Side-chain replacements in a nanobody directed at a bacterial HEPN domain-containing protein

A helical glutamate, contacted by both the backbone and the side chains of the nanobody's CDR2 loop, marked the site on this bacterial HEPN domain-containing protein. Binding was never measured; all structures and effects came from computational prediction.

Target: MFIDMEPERSMSSLKAAELCLSHGLLDSAVSRAYYALFQAAICALESRGLRRREWTHKGVHSDFVQHFVRRRKVVPASFAGALPSVMQLRHIADYQQPGVSQRQAERAVHRAHEFVTLLQREVFNGPQTNNG

Starting nanobody: QVQLQESGGGLVQAGGSLRLSCAASGYTSGISVYGWYRQAPGKEREFVAAIYLLGVTKYADSVKGRFTISRDNAKNTVYLQMNSLKPEDTAVYYCAALDVGDGDRTYWGQGTQVTVSS

Predicted starting complex, target first:
Amino acid sequence: MFIDMEPERSMSSLKAAELCLSHGLLDSAVSRAYYALFQAAICALESRGLRRREWTHKGVHSDFVQHFVRRRKVVPASFAGALPSVMQLRHIADYQQPGVSQRQAERAVHRAHEFVTLLQREVFNGPQTNNG
Amino acid sequence: QVQLQESGGGLVQAGGSLRLSCAASGYTSGISVYGWYRQAPGKEREFVAAIYLLGVTKYADSVKGRFTISRDNAKNTVYLQMNSLKPEDTAVYYCAALDVGDGDRTYWGQGTQVTVSS
């Protein structure tokens, strides 16, 4: 039996990202922003009956774009790259020198907020009649 | 374009309180953080407080415990509650908004005067 991703986890990650930004912890802010996106995408997939024993990053990115951007067109095409682009920035933040800049961190956190808010409006609180 | 309009400044005795308001209008969807700054005559503008989209706050050490920043999303308005005011809090207070969605621009209000008398 699979345990679905709790919807509150993405918001908790976003709040942690803002806390990191407020303290100048830019690499940590991006890491938390990515996990907010990742967790929200999983929640969206599971809300439509798409469940896996274990989610991989590639699997989540691919499934999300296929089901919400391409097939259902619930999520605008402009968000198709949100997960991979913030993941790439998270890789810089976690593993490279120098890490991310102030502006990169601010943009990533804002992008994650837009993504989570969009999903709350269009997937979690919106109509459930789309095939997907 | 974002426009910010401050209000609520004035003259107050030391130990008193004021509440500043900052009404934001225009295209605010790219705003990542709102803040308050202040500038006393002959001094550099200095940070006072900030509030992020999910309610995380940050304060300058000189105002911690006395000032509270808050936000009413329905009114698109940011507040600064200033308690236990001191003469050194006398300054022009400016609202600021960082818009990361439109070229990483900071928007500023025109300022509101706060004067704290002994």

Numbering is sequential along each chain and follows no antibody scheme. Replacements were made in the nanobody, and each variant was compared with its parent, the best design up to that point.

(1) The replacements p.Ser32Gly, p.Tyr52Gln and p.Leu53Arg were combined. Ser32 in CDR1 had grazed target His110. In CDR2, Tyr52 had rested on target Glu18, Leu21 and Ser22, while Leu53 lay against His113 and hydrogen-bonded to Glu18 through its backbone. Predicted binding strength was lower than for the parent. No reliable pose emerged, and the three effects could not be separated.

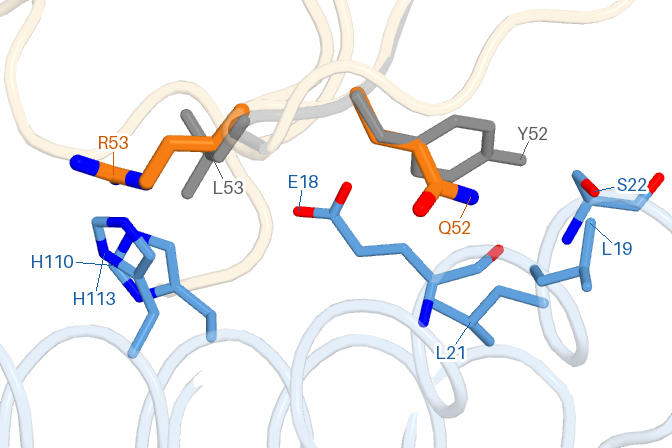
Replacements p.Tyr52Gln and p.Leu53Arg overlaid on the parent pose near target Glu18, Leu21 and His113, with old side chains gray, new ones orange and target residues blue. Throughout, dashed lines are the polar contacts of just the one model drawn; some don't hold up in repeat predictions, and the text doesn't count them.

(2) The replacement p.Leu53Ile alone altered the residue touching target Glu18 and His113. It was expected to weaken binding. The complex could not be modelled confidently. Isoleucine branches next to the backbone, which may have disturbed the loop's hydrogen bond to Glu18.

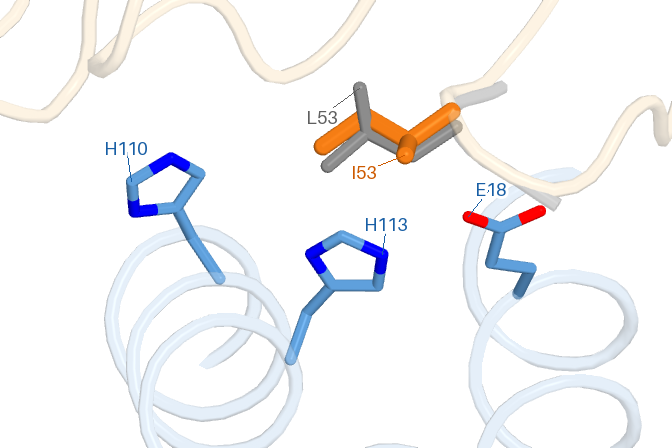
Replacement p.Leu53Ile beside target Glu18, His110 and His113.

(3) The replacement p.Leu54Tyr changed a CDR2 residue nestled among target Met11, Leu14, Lys15, Glu18 and His113, with its backbone bonded to Glu18. Relative to the parent, it made the predicted interaction weaker. Placement became uncertain, perhaps because the ring was too large for this space.

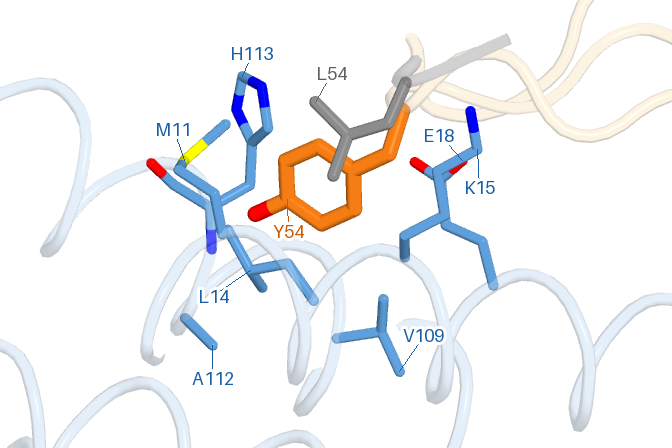
Replacement p.Leu54Tyr overlaid on the parent pose among target Met11, Leu14, Lys15, Glu18 and His113.

(4) The replacement p.Asp104Phe, in CDR3, removed a carboxylate that had formed salt bridges with target Arg103 and Arg107. Predicted binding strength was far higher than for the parent, and the replacement was kept. Phe104 lay against Arg103, Glu106 and Arg107, and the backbones of nanobody Val100, Gly101 and Asp102 gained hydrogen bonds to Arg107. Arginine offers a flat surface as well as a charge, and a ring probably exploited this while letting Arg107 engage the loop.

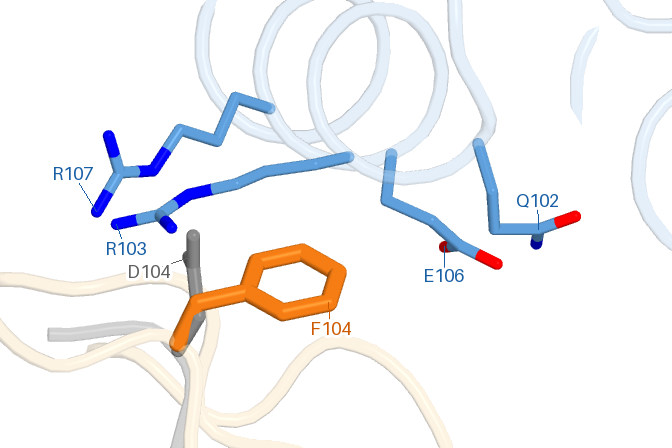
Replacement p.Asp104Phe beside target Arg103, Glu106 and Arg107.

(5) The replacements p.Ser32Ala, p.Tyr52Arg and p.Gly55Phe were combined. Ser32 now sat against target His110, Tyr52 covered Glu18, Leu21 and Ser22, and Gly55 in CDR2 skimmed Glu18. The set was expected to weaken binding greatly. No dependable pose was found. Losing the tyrosine ring or crowding the glycine position could each have contributed.

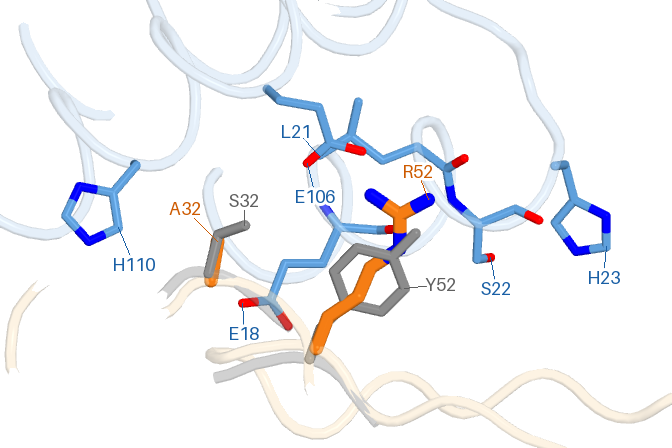
Replacements p.Tyr52Arg and p.Ser32Ala overlaid on the parent pose near target Glu18, Leu21, Ser22 and His110.

(6) The replacements p.Gly55Glu, p.Val100Gln and p.Phe104Leu spanned CDR2 and CDR3. Gly55 had bordered target Glu18, Val100 had touched Glu106, Arg107 and His110, and Phe104 had covered Arg103, Glu106 and Arg107. Relative to the parent, the modelled interaction was much weaker. The pose was unresolved. Charge repulsion near Glu18 and poorer CDR3 packing were both plausible causes, but neither was isolated.

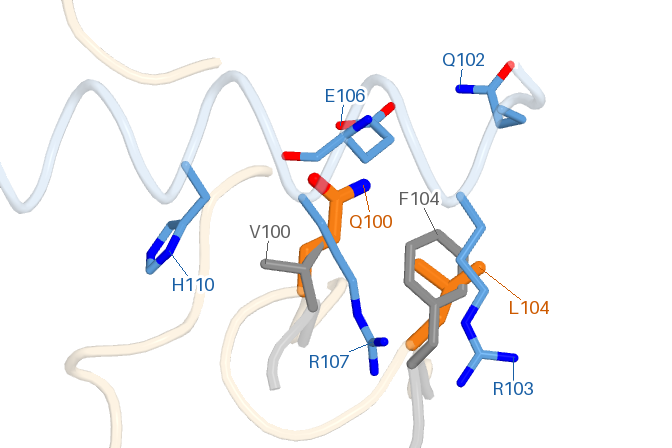
Replacements p.Val100Gln and p.Phe104Leu overlaid on the parent pose near target Arg103, Glu106, Arg107 and His110.

(7) The replacement p.Ser29Tyr changed a CDR1 residue whose backbone hydrogen-bonded to target His110. Predicted binding strength was far lower than for the parent. The nanobody could not be placed reliably. Although the bond did not involve the side chain, a bulky ring may have displaced the loop that made it.

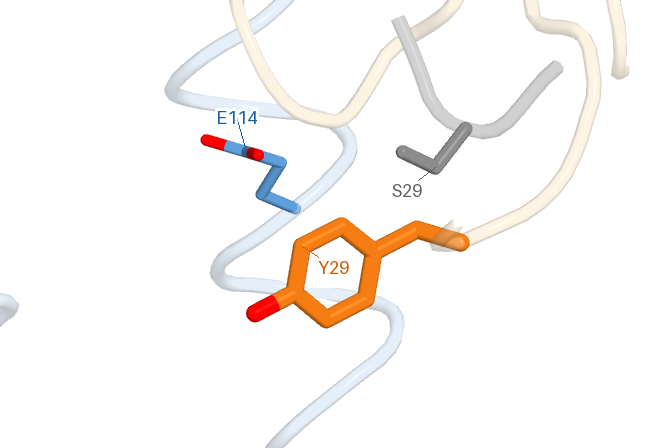
Replacement p.Ser29Tyr near target Glu114.

(8) The replacements p.Ser32Leu, p.Leu53Ile and p.Leu54Phe were combined. Ser32 had contacted target His110, and both leucines had met Glu18 and His113, with Leu54 also reaching Met11, Leu14 and Lys15. A large loss of binding was expected. No credible pose resulted. This agreed with the earlier results for Ile53 and for a ring at position 54, without identifying one cause.

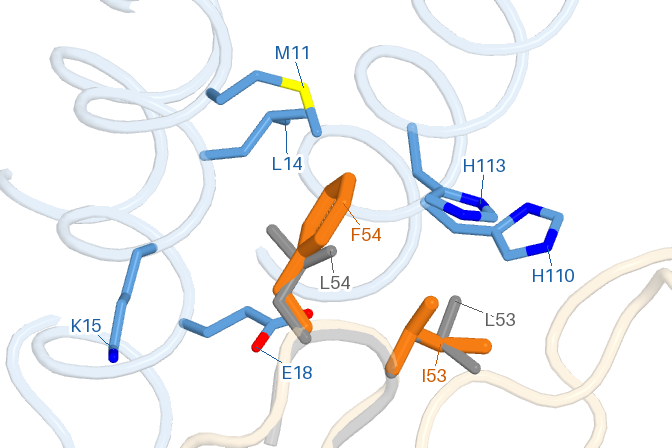
Replacements p.Leu54Phe and p.Leu53Ile near target Leu14, Lys15, Glu18 and His113.

(9) The replacement p.Tyr52Asn removed the ring lying across target Glu18, Leu21 and Ser22. Relative to the parent, it made the predicted interaction much weaker. The binding orientation became uncertain. A short amide probably could not cover this patch, and neither glutamine nor arginine had supported a pose in the earlier combinations.

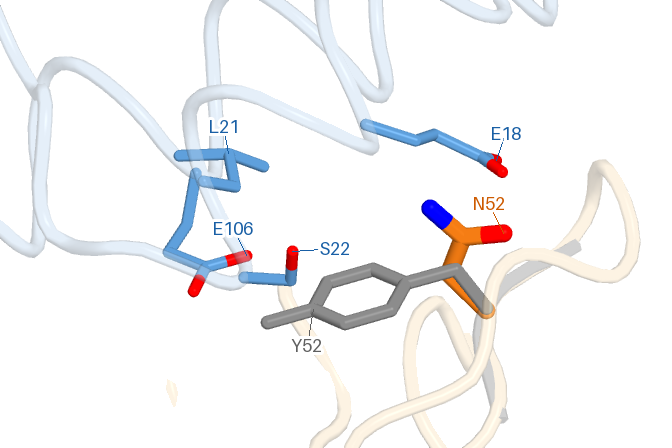
Replacement p.Tyr52Asn overlaid on the parent pose near target Glu18, Leu21 and Ser22.

(10) The replacement p.Leu98Val shortened a CDR3 side chain that rested on target Glu106. Computed binding strength was far lower than for the parent. Val98 made no consistent target contact, nanobody Val100 lost touch with Glu106, and the backbone bonds from Val100 and Gly101 to Arg107 disappeared. Leu98 therefore appeared to brace the rest of the loop.

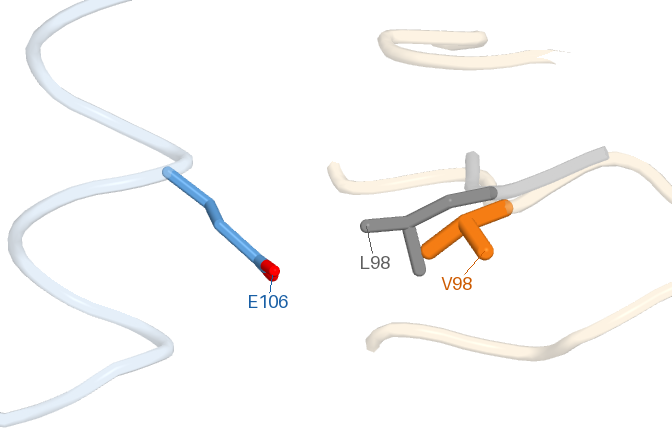
Replacement p.Leu98Val near target Glu106.

(11) The replacement p.Phe104Tyr added a hydroxyl to the ring lying against target Arg103, Glu106 and Arg107. It was expected to strengthen binding and was carried forward. Tyr104 still packed against Arg103 and Glu106, though no longer Arg107, and hydrogen-bonded to Glu106. The gain probably came from giving the carboxylate a donor while retaining the ring.

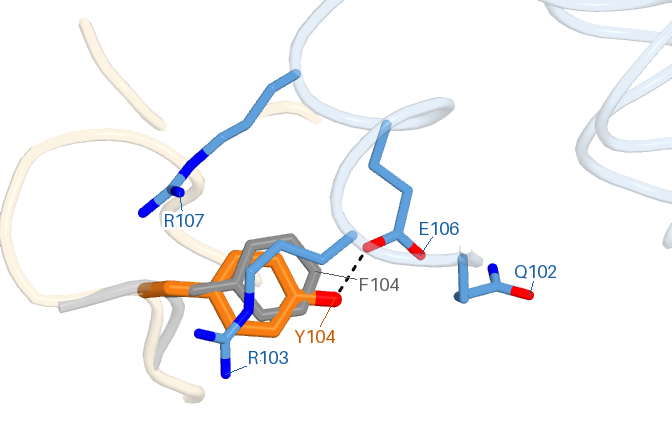
Replacement p.Phe104Tyr beside target Arg103, Glu106 and Arg107.

(12) The replacement p.Ile31Ser changed a CDR1 residue that only brushed target His110. Relative to the parent, it made the modelled interaction weaker. Ser31 made the same marginal contact, so the contacts did not explain the result.

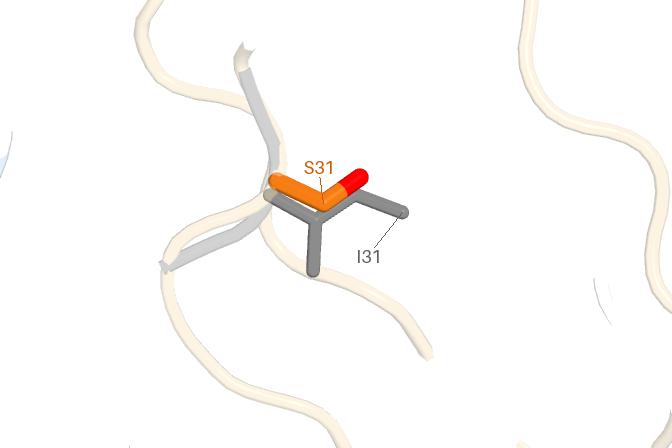
Replacement p.Ile31Ser, with no target residue close enough to be drawn.

(13) The replacements p.Gly30Tyr, p.Ile31Thr and p.Leu53Lys were combined. Gly30 and Ile31 in CDR1 had grazed target His110, and Leu53 had engaged Glu18 and His113. Predicted binding strength was lower than for the parent. Tyr30 lay against His110, Thr31 had no steady contact, and Lys53 kept the leucine's contacts while adding a hydrogen bond to His110. However, nanobody Ser29 and Ser32 both lost their hold on His110, suggesting that the new contacts displaced more useful ones.

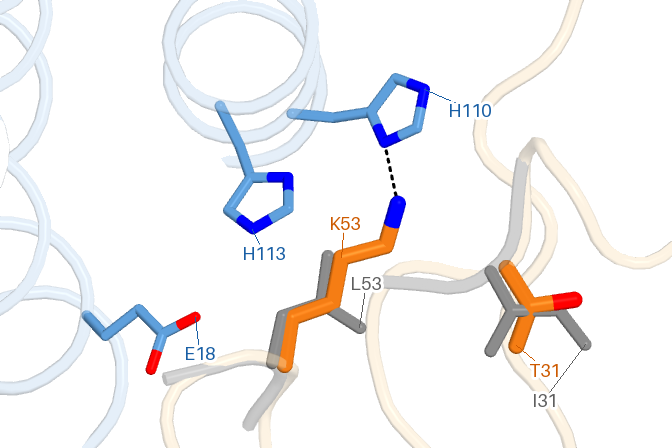
Replacements p.Leu53Lys and p.Ile31Thr near target Glu18, His110 and His113.

(14) The replacement p.Leu54Asn put an amide where leucine had met target Met11, Leu14, Lys15, Glu18 and His113. It was expected to weaken binding sharply. No trustworthy pose was obtained. Asparagine is close to leucine in size, so its polarity probably suited this partly hydrophobic recess poorly.

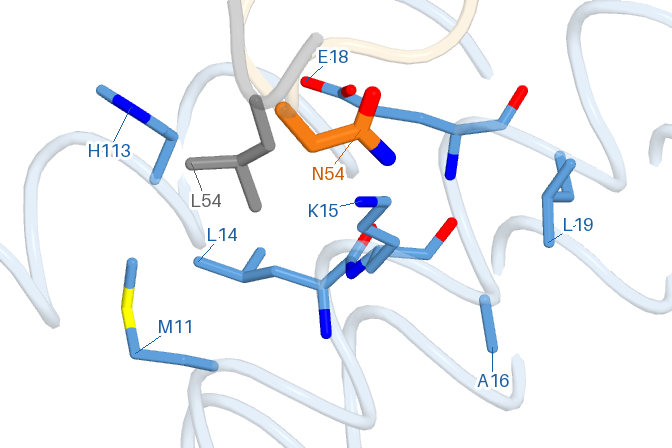
Replacement p.Leu54Asn overlaid on the parent pose among target Met11, Leu14, Lys15, Glu18 and His113.

(15) The replacement p.Ser32Asp charged a position that lay against target His110. Relative to the parent, it made the predicted interaction much weaker. The complex was poorly defined. Repulsion from nearby target Glu106 was possible, but uncharged replacements had also lost the pose in combinations, so serine itself may have mattered.

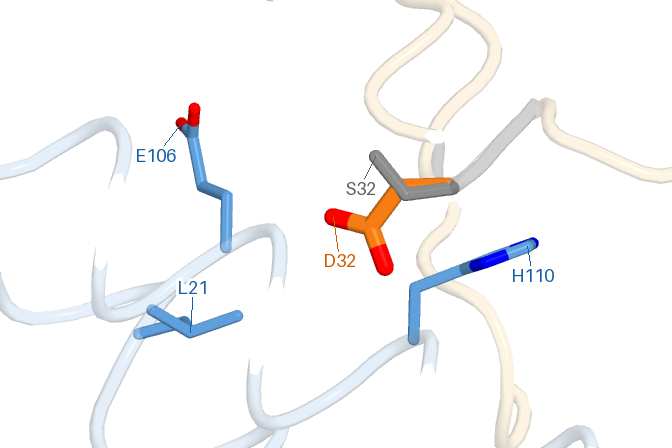
Replacement p.Ser32Asp overlaid on the parent pose near target Leu21, Glu106 and His110.

(16) The replacements p.Val33Arg, p.Leu54Ala and p.Asp102Pro were combined. Val33 in CDR1 and Asp102 in CDR3 had no steady target contact in the parent, whereas Leu54 touched Met11, Leu14, Lys15, Glu18 and His113. Predicted binding strength was higher than for the parent, and all three were retained. Arg33 formed a salt bridge with target Glu106, which lost its hydrogen bond to nanobody Tyr104. Ala54 kept contact with Leu14 and its backbone bond to Glu18, the backbone of nanobody Val56 gained a bond to Glu18, and Pro102 grazed Arg107. The salt bridge and closer CDR2 backbone pairing were plausible benefits, but no replacement could be credited alone.

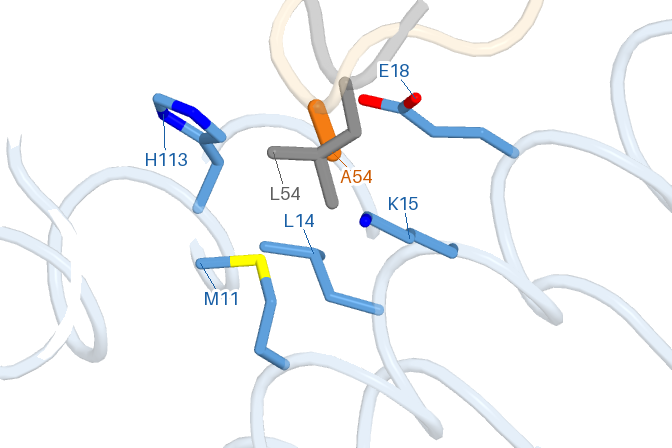
Replacement p.Leu54Ala near target Met11, Leu14, Lys15, Glu18 and His113.

Variant 16 was the best design overall, carrying p.Val33Arg, p.Leu54Ala, p.Asp102Pro and p.Asp104Tyr. Its interface was modelled confidently, and it was predicted to bind far better than the starting nanobody.

Final nanobody: QVQLQESGGGLVQAGGSLRLSCAASGYTSGISRYGWYRQAPGKEREFVAAIYLAGVTKYADSVKGRFTISRDNAKNTVYLQMNSLKPEDTAVYYCAALDVGPGYRTYWGQGTQVTVSS

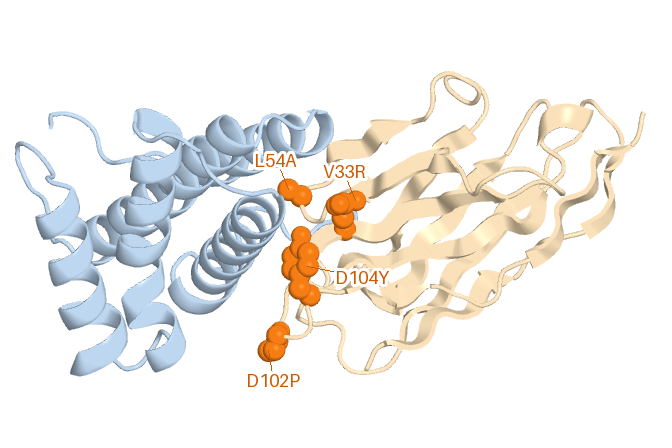
The final complex, with the target pale blue, the nanobody pale orange and side chains differing from the start shown as orange spheres.

Around target Glu18, the predictions favored backbone hydrogen bonds from nanobody positions 53, 54 and 56, with Tyr52 covering Leu21 and Ser22, Leu53 against His113, and a nonpolar, non-aromatic residue at 54. Val56 against Lys15 and Leu19, and Lys58 at Ser22, were present but never varied. Along target Arg103, Glu106 and Arg107, they favored an aromatic ring at 104, preferably tyrosine, over an acidic partner, with Leu98 supporting the CDR3 backbone bonds to Arg107. Arginine at 33 paired with Glu106, although it was tested only in combination. At target His110, they favored keeping Ser29 and Ser32, with Ile31 alongside. They disfavored a ring at 29 or 54, asparagine at 52 or 54, aspartate at 32, isoleucine at 53, and the shorter valine at 98.